The target is a nucleotidyltransferase domain-containing protein from Pseudomonadota, possibly a single domain of it, and the binder is an 81-residue minibinder.

Target sequence: MRPSLAVKNNIDQLRAVLARHPVKNARLFGSASRGDDIDGSDLDILVEPTETTTLLDLARLKLELERLLGIGVDIATPRALPSDLAENLANDLKPL

Starting binder: MNINLDFELGSDPTFDVDNNEVRVEYEKDFLRVSVIDKDTGEELYVDIPYSELSDDPEDRKEFITAVIILLLMFMRSYLFQ

Structure prediction before any mutation:
């Protein structure tokens, strides 16, 4: 299934999962955001961690999203992307 | 990426993913998962208390795999800064 379609079909549950984890301002980026994703692509999600969010929290989020959507999910944070590139992609980010 | 975690429990496996060495080390109270860039020697790691690991072997392998993937992603992003 295309990641963009998986998101569309599960948007309410996706938002509920995000709300249960210590992250903020979740946004799509990459091919799913542009709409040029294909079957077998991973879903790229950018989240802002809180001051207490650990890598383990992000791992739990990744797995819960993958179980919900049935596709691979890559979690990124602003610190895990070059900050200049993250800011340059601001218009390509799609709020969840 | 196909990460094989069918290693023996209680051993401290080391394996390569791309240009990184991945280590899983069983300590007294926690499991340490490390990624080391083989060119630069930079290391990122996380300690997982055993209380946070599932008793189910498959769930545990999935969680450790997710941790490794995130560490590898952070290592790549760190090197491009």
């Amino acid at each position: 299934m295309r990641p963009s379609l998986a998101v569309k079909n599960n948007i309410d549950q996706l938002r509920a999962v995000l709300a249960r984890h210590p992250v903020k301002n979740a946004r799509l980026f990459g091919s799913a955001s542009r709409g040029d994703d294909i079957d077998g692509s991973d879903l790229d999600i950018l989240v802002e961690p809180t001051e207490t969010t650990t890598l383990l929290d992000l791992a739990r989020l990744k797995l819960e999203l993958e179980r919900l959507l049935g596709i691979g999910v890559d979690i990124a944070t602003p610190r895990a992307l070059p900050s200049d590139l993250a800011e340059n992609l601001a218009n390509d980010l799609k709020p969840l | 990426m196909n990460i094989n975690l069918d290693f023996e429990l209680g051993s401290d496996p080391t394996f390569d993913v791309d240009n990184n060495e991945v280590r899983v080390e069983y300590e007294k109270d926690f499991l340490r998962v490390s990624v080391i860039d083989k060119d630069t020697g930079e290391e990122l790691y996380v300690d997982i208390p055993y209380s946070e690991l599932s008793d189910d072997p498959e769930d545990r392998k999935e969680f450790i795999t997710a941790v490794i993937i995130l560490l590898l992603m952070f290592m790549r992003s760190y090197l491009f800064q």

The site includes a target helix bearing Leu55, Leu56, Leu58, Ala59, Arg60, Lys62 and Leu63, a strand from Asp74 to Ala76, and the loop after it. The binder lays its helix across this surface, with a strand alongside. All structures and binding outcomes here are computed, and none is measured.

Every substitution is in the binder. Each mutant is made from and compared with the reference, the best design so far, initially the starting binder.

Is the p.Phe63Leu, p.Val67Met mutant expected to keep, gain or lose binding?

Prediction: It is likely to lose a great deal. In the binder's helix, Phe63 spans target Leu56, Ala59, Arg60 and Leu63, whereas leucine reaches only the two leucines. Binder Met67 adds target Leu56 to valine's contact with Leu55. Losing the broad ring may be the cost, though the substitutions are not separated.

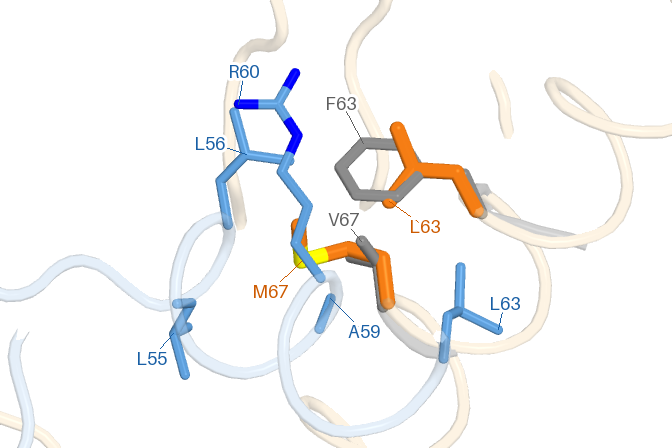
p.Phe63Leu and p.Val67Met beside target Leu55, Leu56, Ala59, Arg60 and Leu63, with old side chains gray, new ones orange and target residues blue. Here and below, any dashes link polar atoms that lie close in one sampled model; the text counts only contacts that most of the models share.

State whether p.Glu52Ala with p.Glu62Leu and p.Phe74Leu is favourable or unfavourable for binding.

Prediction: Strongly unfavourable. In the reference, binder loop residue Glu52 and helix residue Glu62 form salt bridges with target Arg60 and Arg67, respectively, while binder Phe74 rests on target Leu55 and Ala80. The mutant gives up both charges and the ring, and cannot be placed reliably on the target.

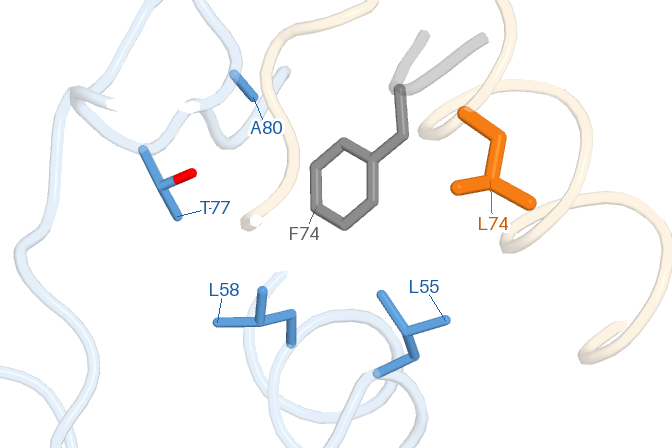
p.Phe74Leu with target Leu55, Leu58, Thr77 and Ala80.

Comment on whether p.Ile48Phe with p.Asp59Ser and p.Leu71Met favours or disfavours binding.

Prediction: It disfavours binding. Binder strand position 48 still meets target Leu56, and helix position 71 still meets target Leu55. Serine at binder position 59 loses only a glancing contact with target Arg67. These contacts do not explain the decline.

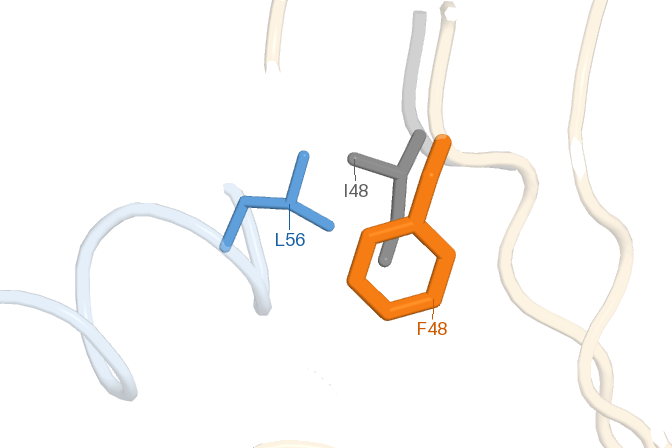
p.Ile48Phe with target Leu56.

Would the binder bind better or worse after p.Asp59Gln and p.Ser77Ala?

Prediction: Better, and this mutant becomes the reference. Late in the binder's helix, Ser77 hydrogen-bonds to the backbone of target Ala80. Alanine gives up that bond but nestles against both Ala80 and Leu81, while binder Gln59 makes no lasting contact. A small nonpolar group may suit this loop, and both new residues favour helices, so either could contribute.

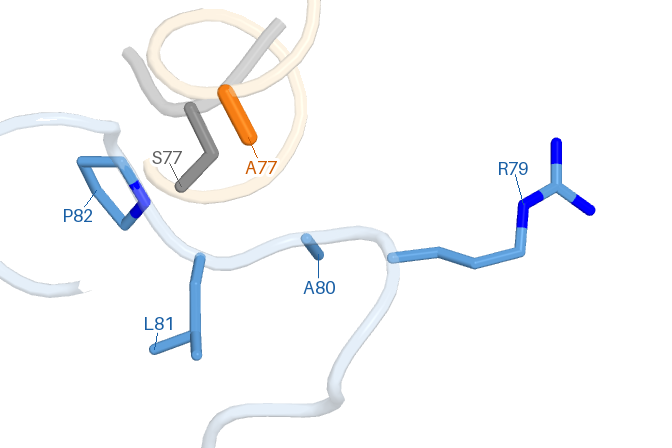
p.Ser77Ala with target Arg79, Ala80, Leu81 and Pro82.

Does p.Leu71Arg with p.Ala77Gly sacrifice binding strength?

Prediction: Yes, strength is sacrificed. Binder Arg71 still lies against target Leu55, but brings a charge to a nonpolar patch. Glycine loses alanine's contacts with target Ala80 and Leu81 and may loosen the helix. Nearby, binder Phe74 parts from target Leu55, and binder Arg76 from target Pro82.

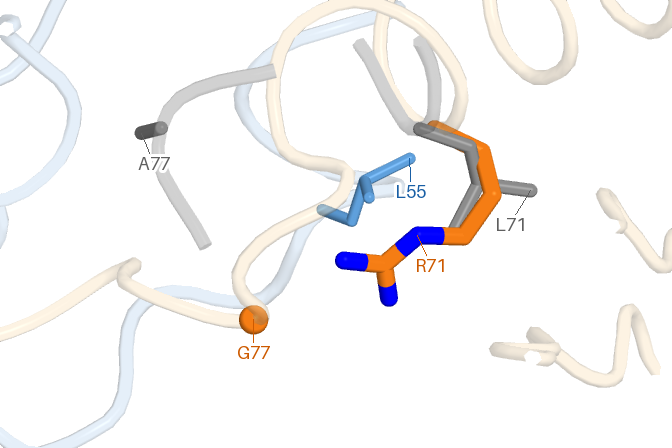
p.Ala77Gly and p.Leu71Arg with target Leu55, the old binder laid onto the new pose.

Does p.Val46Asn with p.Leu72Ile weaken the interaction?

Prediction: No, it is essentially unaffected. On the binder's strand, Val46 touches target Leu56, and asparagine touches Leu55 instead. Binder position 72 has no regular contact either way. Position 46 apparently tolerates a small polar residue.

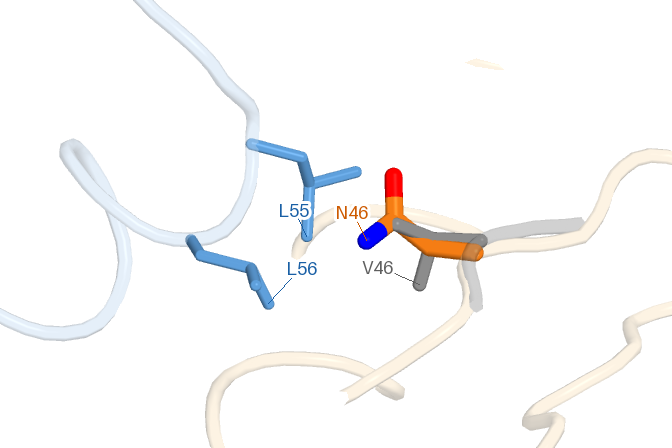
p.Val46Asn with target Leu55 and Leu56.

Is the p.Asn2Arg, p.Met73Gly mutant expected to keep, gain or lose binding?

Prediction: It is likely to keep it. Glycine removes the contacts of binder helix residue Met73 with target Ile75, Ala76 and Pro82. At the binder's N-terminus, Arg2 brushes target Asp42, Ile71 and Gly72, where asparagine had no stable partner. Either the methionine matters little or new contacts offset its loss.

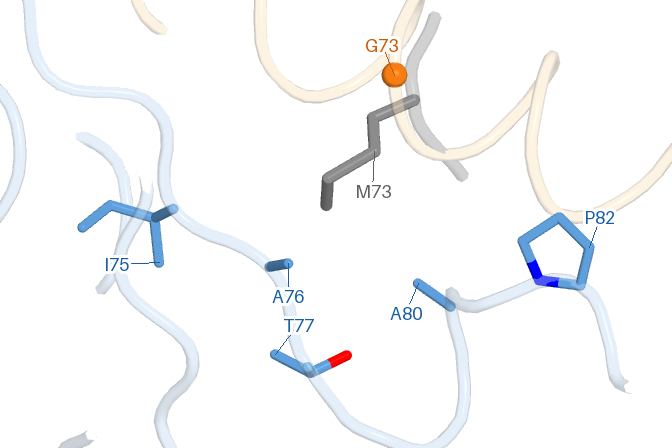
p.Met73Gly with target Ile75, Ala76, Thr77, Ala80 and Pro82.

State whether p.Ile48Val with p.Glu62Met and p.Leu71Trp is favourable or unfavourable.

Prediction: Very unfavourable. Binder Val48 and Trp71 retain their contacts with target Leu56 and Leu55, respectively. Binder Met62 still lies on target Leu63 but cannot form the salt bridge to Arg67, and binder Arg76 loses its bridge to target Asp84. Lost charge pairing and tryptophan's bulk are both plausible causes.

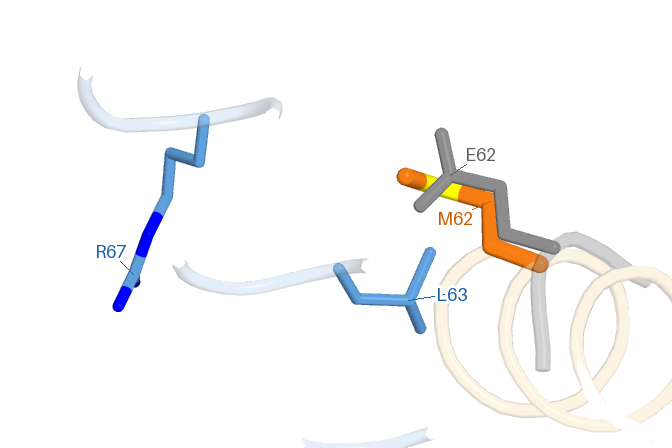
p.Glu62Met with target Leu63 and Arg67.

Comment on whether p.Asn2Arg with p.Asn4Asp and p.Val46Asn favours or disfavours binding.

Prediction: It does neither. Binder Arg2 gains a salt bridge to target Asp42 and a hydrogen bond to the backbone of target Gly40. Binder Asp4 finds no partner, and Asn46 again shifts from target Leu56 to Leu55. The new polar bonds bring no net gain, perhaps because water competes for them.

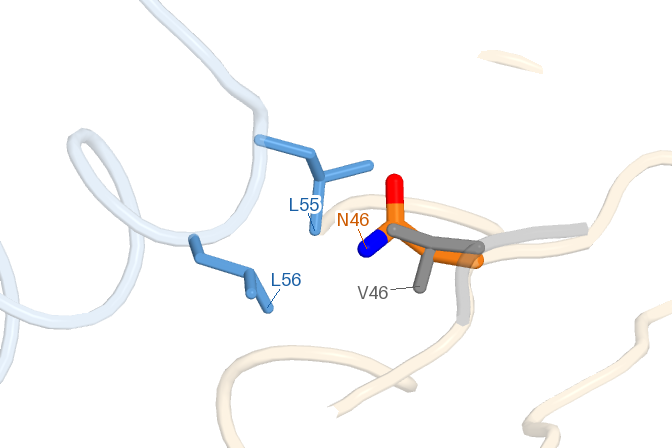
p.Val46Asn with target Leu55 and Leu56.

Would the binder bind better or worse after p.Glu52Asp and p.Phe63Tyr?

Prediction: Neither, it should be similar. Binder Asp52 preserves the salt bridge to target Arg60. Binder Tyr63 leaves target Leu56 but stays on Ala59 and Leu63 and hydrogen-bonds to Arg60. Keeping the charge and the six-membered ring appears sufficient, even though binder Arg76 loses its bridge to target Asp84.

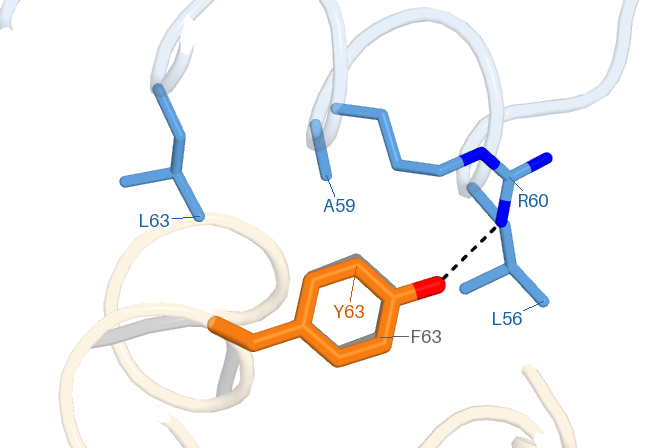
p.Phe63Tyr with target Leu56, Ala59, Arg60 and Leu63.

Does p.Ile48Lys with p.Glu52His and p.Glu62Leu sacrifice binding strength?

Prediction: Yes, severely, and no trustworthy binding mode emerges. The binder again loses the acids that pair with target Arg60 and Arg67, and a lysine replaces its nonpolar contact with target Leu56. The added positive charge probably suits this arginine-bearing helix poorly.

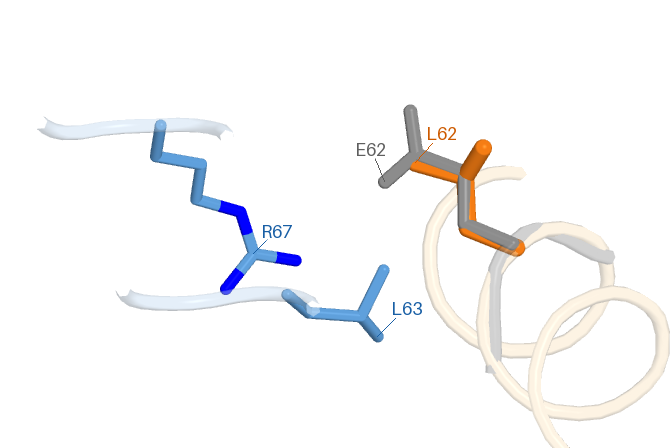
p.Glu62Leu with target Leu63 and Arg67, the mutant laid onto the earlier design's pose.

Does p.Met1Lys with p.Phe63Trp and p.Phe74Tyr weaken the interaction?

Prediction: Yes, greatly. Binder Trp63 adds target Arg60 to its contacts with Leu56, Ala59 and Leu63. Binder Tyr74 keeps target Leu55 and Ala80, adds Leu58 and hydrogen-bonds to Thr77. Binder position 1 remains unengaged. The bridge from binder Arg76 to target Asp84 goes, but that loss was tolerated before. The contacts leave the result unexplained, though the larger side chains may fit awkwardly.

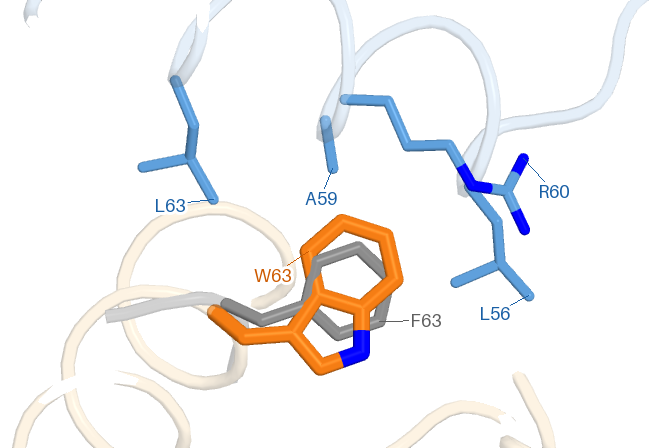
p.Phe63Trp with target Leu56, Ala59, Arg60 and Leu63.

Is the p.Asn2His, p.Ile3Leu, p.Phe80Ala mutant expected to keep, gain or lose binding?

Prediction: It is likely to gain binding, and it becomes the reference. Binder His2, unlike asparagine, lies against target Asp42 and hydrogen-bonds to it, while the binder's Met1 backbone bonds to target Asp42 and Asp74. Binder position 3 stays unengaged, and Ala80 drops phenylalanine's faint contact with target Ser83. An anchored N-terminus may help, but similar contacts brought no gain earlier, so the other substitutions may matter too.

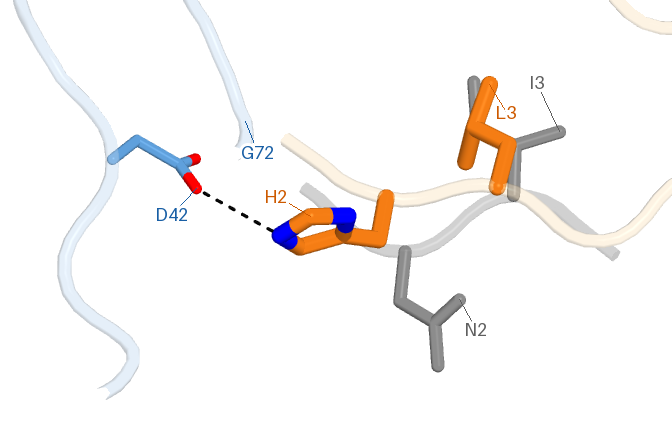
p.Asn2His and p.Ile3Leu with target Asp42 and Gly72.

State whether p.Phe63Asn with p.Met73Thr and p.Ala77Glu is favourable or unfavourable.

Prediction: Highly unfavourable. Binder Asn63 only grazes the patch that phenylalanine covers, and Thr73 loses target Ile75, Ala76 and Pro82. Binder Glu77 trades alanine's close contact with target Ala80 for a light touch. Since even glycine was tolerated at binder position 73, the polar residues at 63 and 77 are the likelier causes.

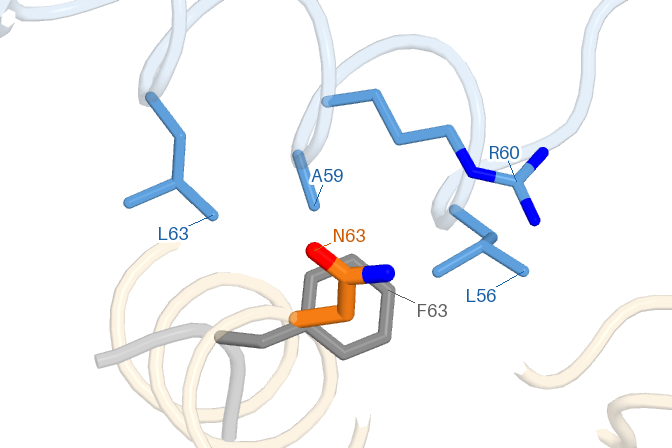
p.Phe63Asn with target Leu56, Ala59, Arg60 and Leu63.

Comment on whether p.Val67Leu with p.Leu70Ala favours or disfavours binding.

Prediction: It strongly disfavours binding, and the placement on the target becomes uncertain. In the reference helix, binder Val67 touches target Leu55, and Leu70 sits against target Leu55, Leu58 and Ala59. Alanine probably leaves a hollow here, and a longer residue at binder position 67 may add crowding.

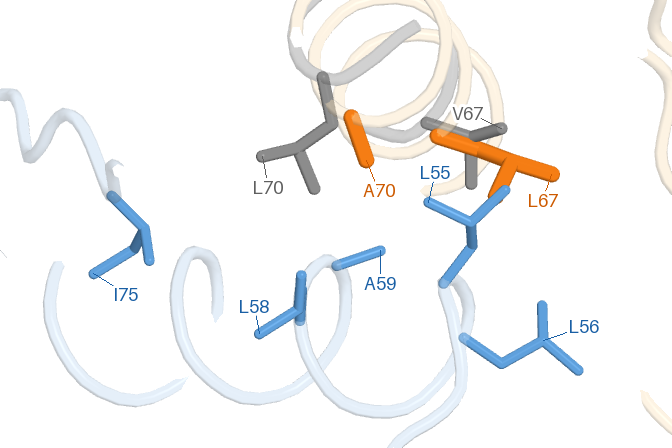
p.Leu70Ala and p.Val67Leu with target Leu55, Leu56, Leu58, Ala59 and Ile75.

Would the binder bind better or worse after p.Pro49Glu and p.Leu70Glu?

Prediction: Worse, apparently. Binder Glu70 reaches the same target Leu55, Leu58 and Ala59 as leucine, but placing a carboxylate among them is probably costly. On the binder's strand, Glu49 loses proline's marginal contact with target Leu56.

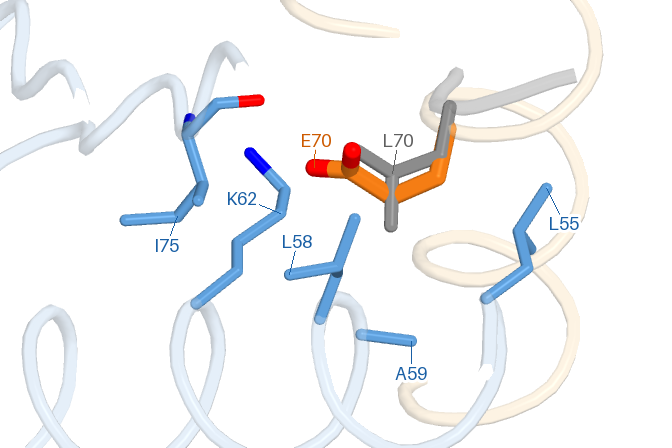
p.Leu70Glu with target Leu55, Leu58, Ala59, Lys62 and Ile75.

Does p.His2Arg with p.Asp16Glu sacrifice binding strength?

Prediction: No, strength is preserved. Binder Arg2 replaces histidine's hydrogen bond and packing against target Asp42 with a salt bridge, apparently an even exchange. Binder strand position 16 has no consistent contact with either acid in place.

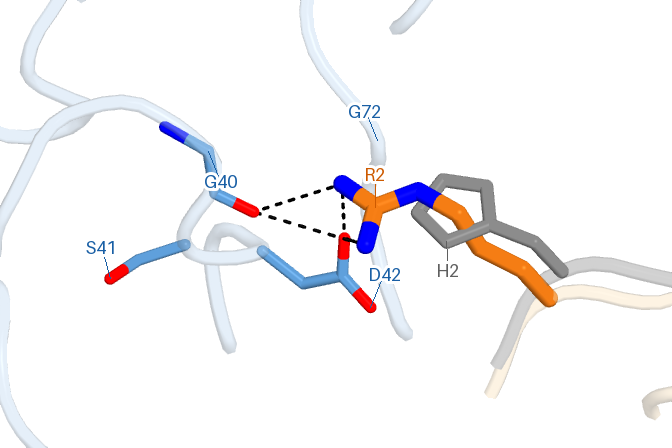
p.His2Arg with target Gly40, Ser41, Asp42 and Gly72.

Does p.His2Arg with p.Glu27Arg weaken the interaction?

Prediction: No, it is essentially unaffected. Binder Arg2 again pairs with target Asp42. Binder loop position 27 makes no sustained contact before or after, which probably explains why reversing its charge is tolerated.

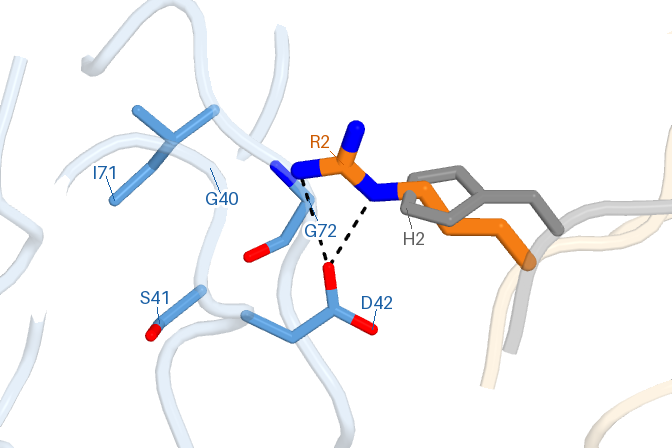
p.His2Arg with target Gly40, Ser41, Asp42, Ile71 and Gly72.

The best design overall carries p.Asn2His, p.Ile3Leu, p.Asp59Gln, p.Ser77Ala and p.Phe80Ala. It is predicted to bind better than the starting binder, with a confidently modelled interface.

Final binder: MHLNLDFELGSDPTFDVDNNEVRVEYEKDFLRVSVIDKDTGEELYVDIPYSELSDDPEQRKEFITAVIILLLMFMRAYLAQ

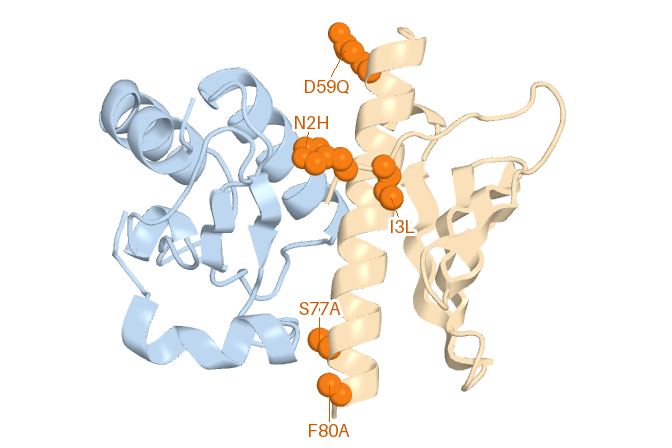
The whole final complex, with the target pale blue, the binder pale orange and side chains that differ from the start as orange spheres.

For this target, the predictions favour a closely fitted nonpolar helix face over target Leu55 to Leu63. On the binder, that means phenylalanine or tyrosine at 63, with Ala66, Val67, Leu70, Leu71 and Phe74 retained, Ile48 on the adjoining strand, and a small alanine at 77 against target Ala80. Around this core they favour glutamate or aspartate at binder position 52 for target Arg60, and histidine or arginine at position 2 for target Asp42. Binder Glu62 also seems worth keeping, since every mutant lacking it fares far worse, although its bridge to target Arg67 is not evident in the final model. Binder positions 46 and 73 appear more forgiving.

The predictions argue against adding charge to the nonpolar face, shrinking binder residues 63 or 70, enlarging 63 or 71 to tryptophan, and removing the acids that face the target's arginines. Because the substitutions come in groups, each of these preferences remains an inference.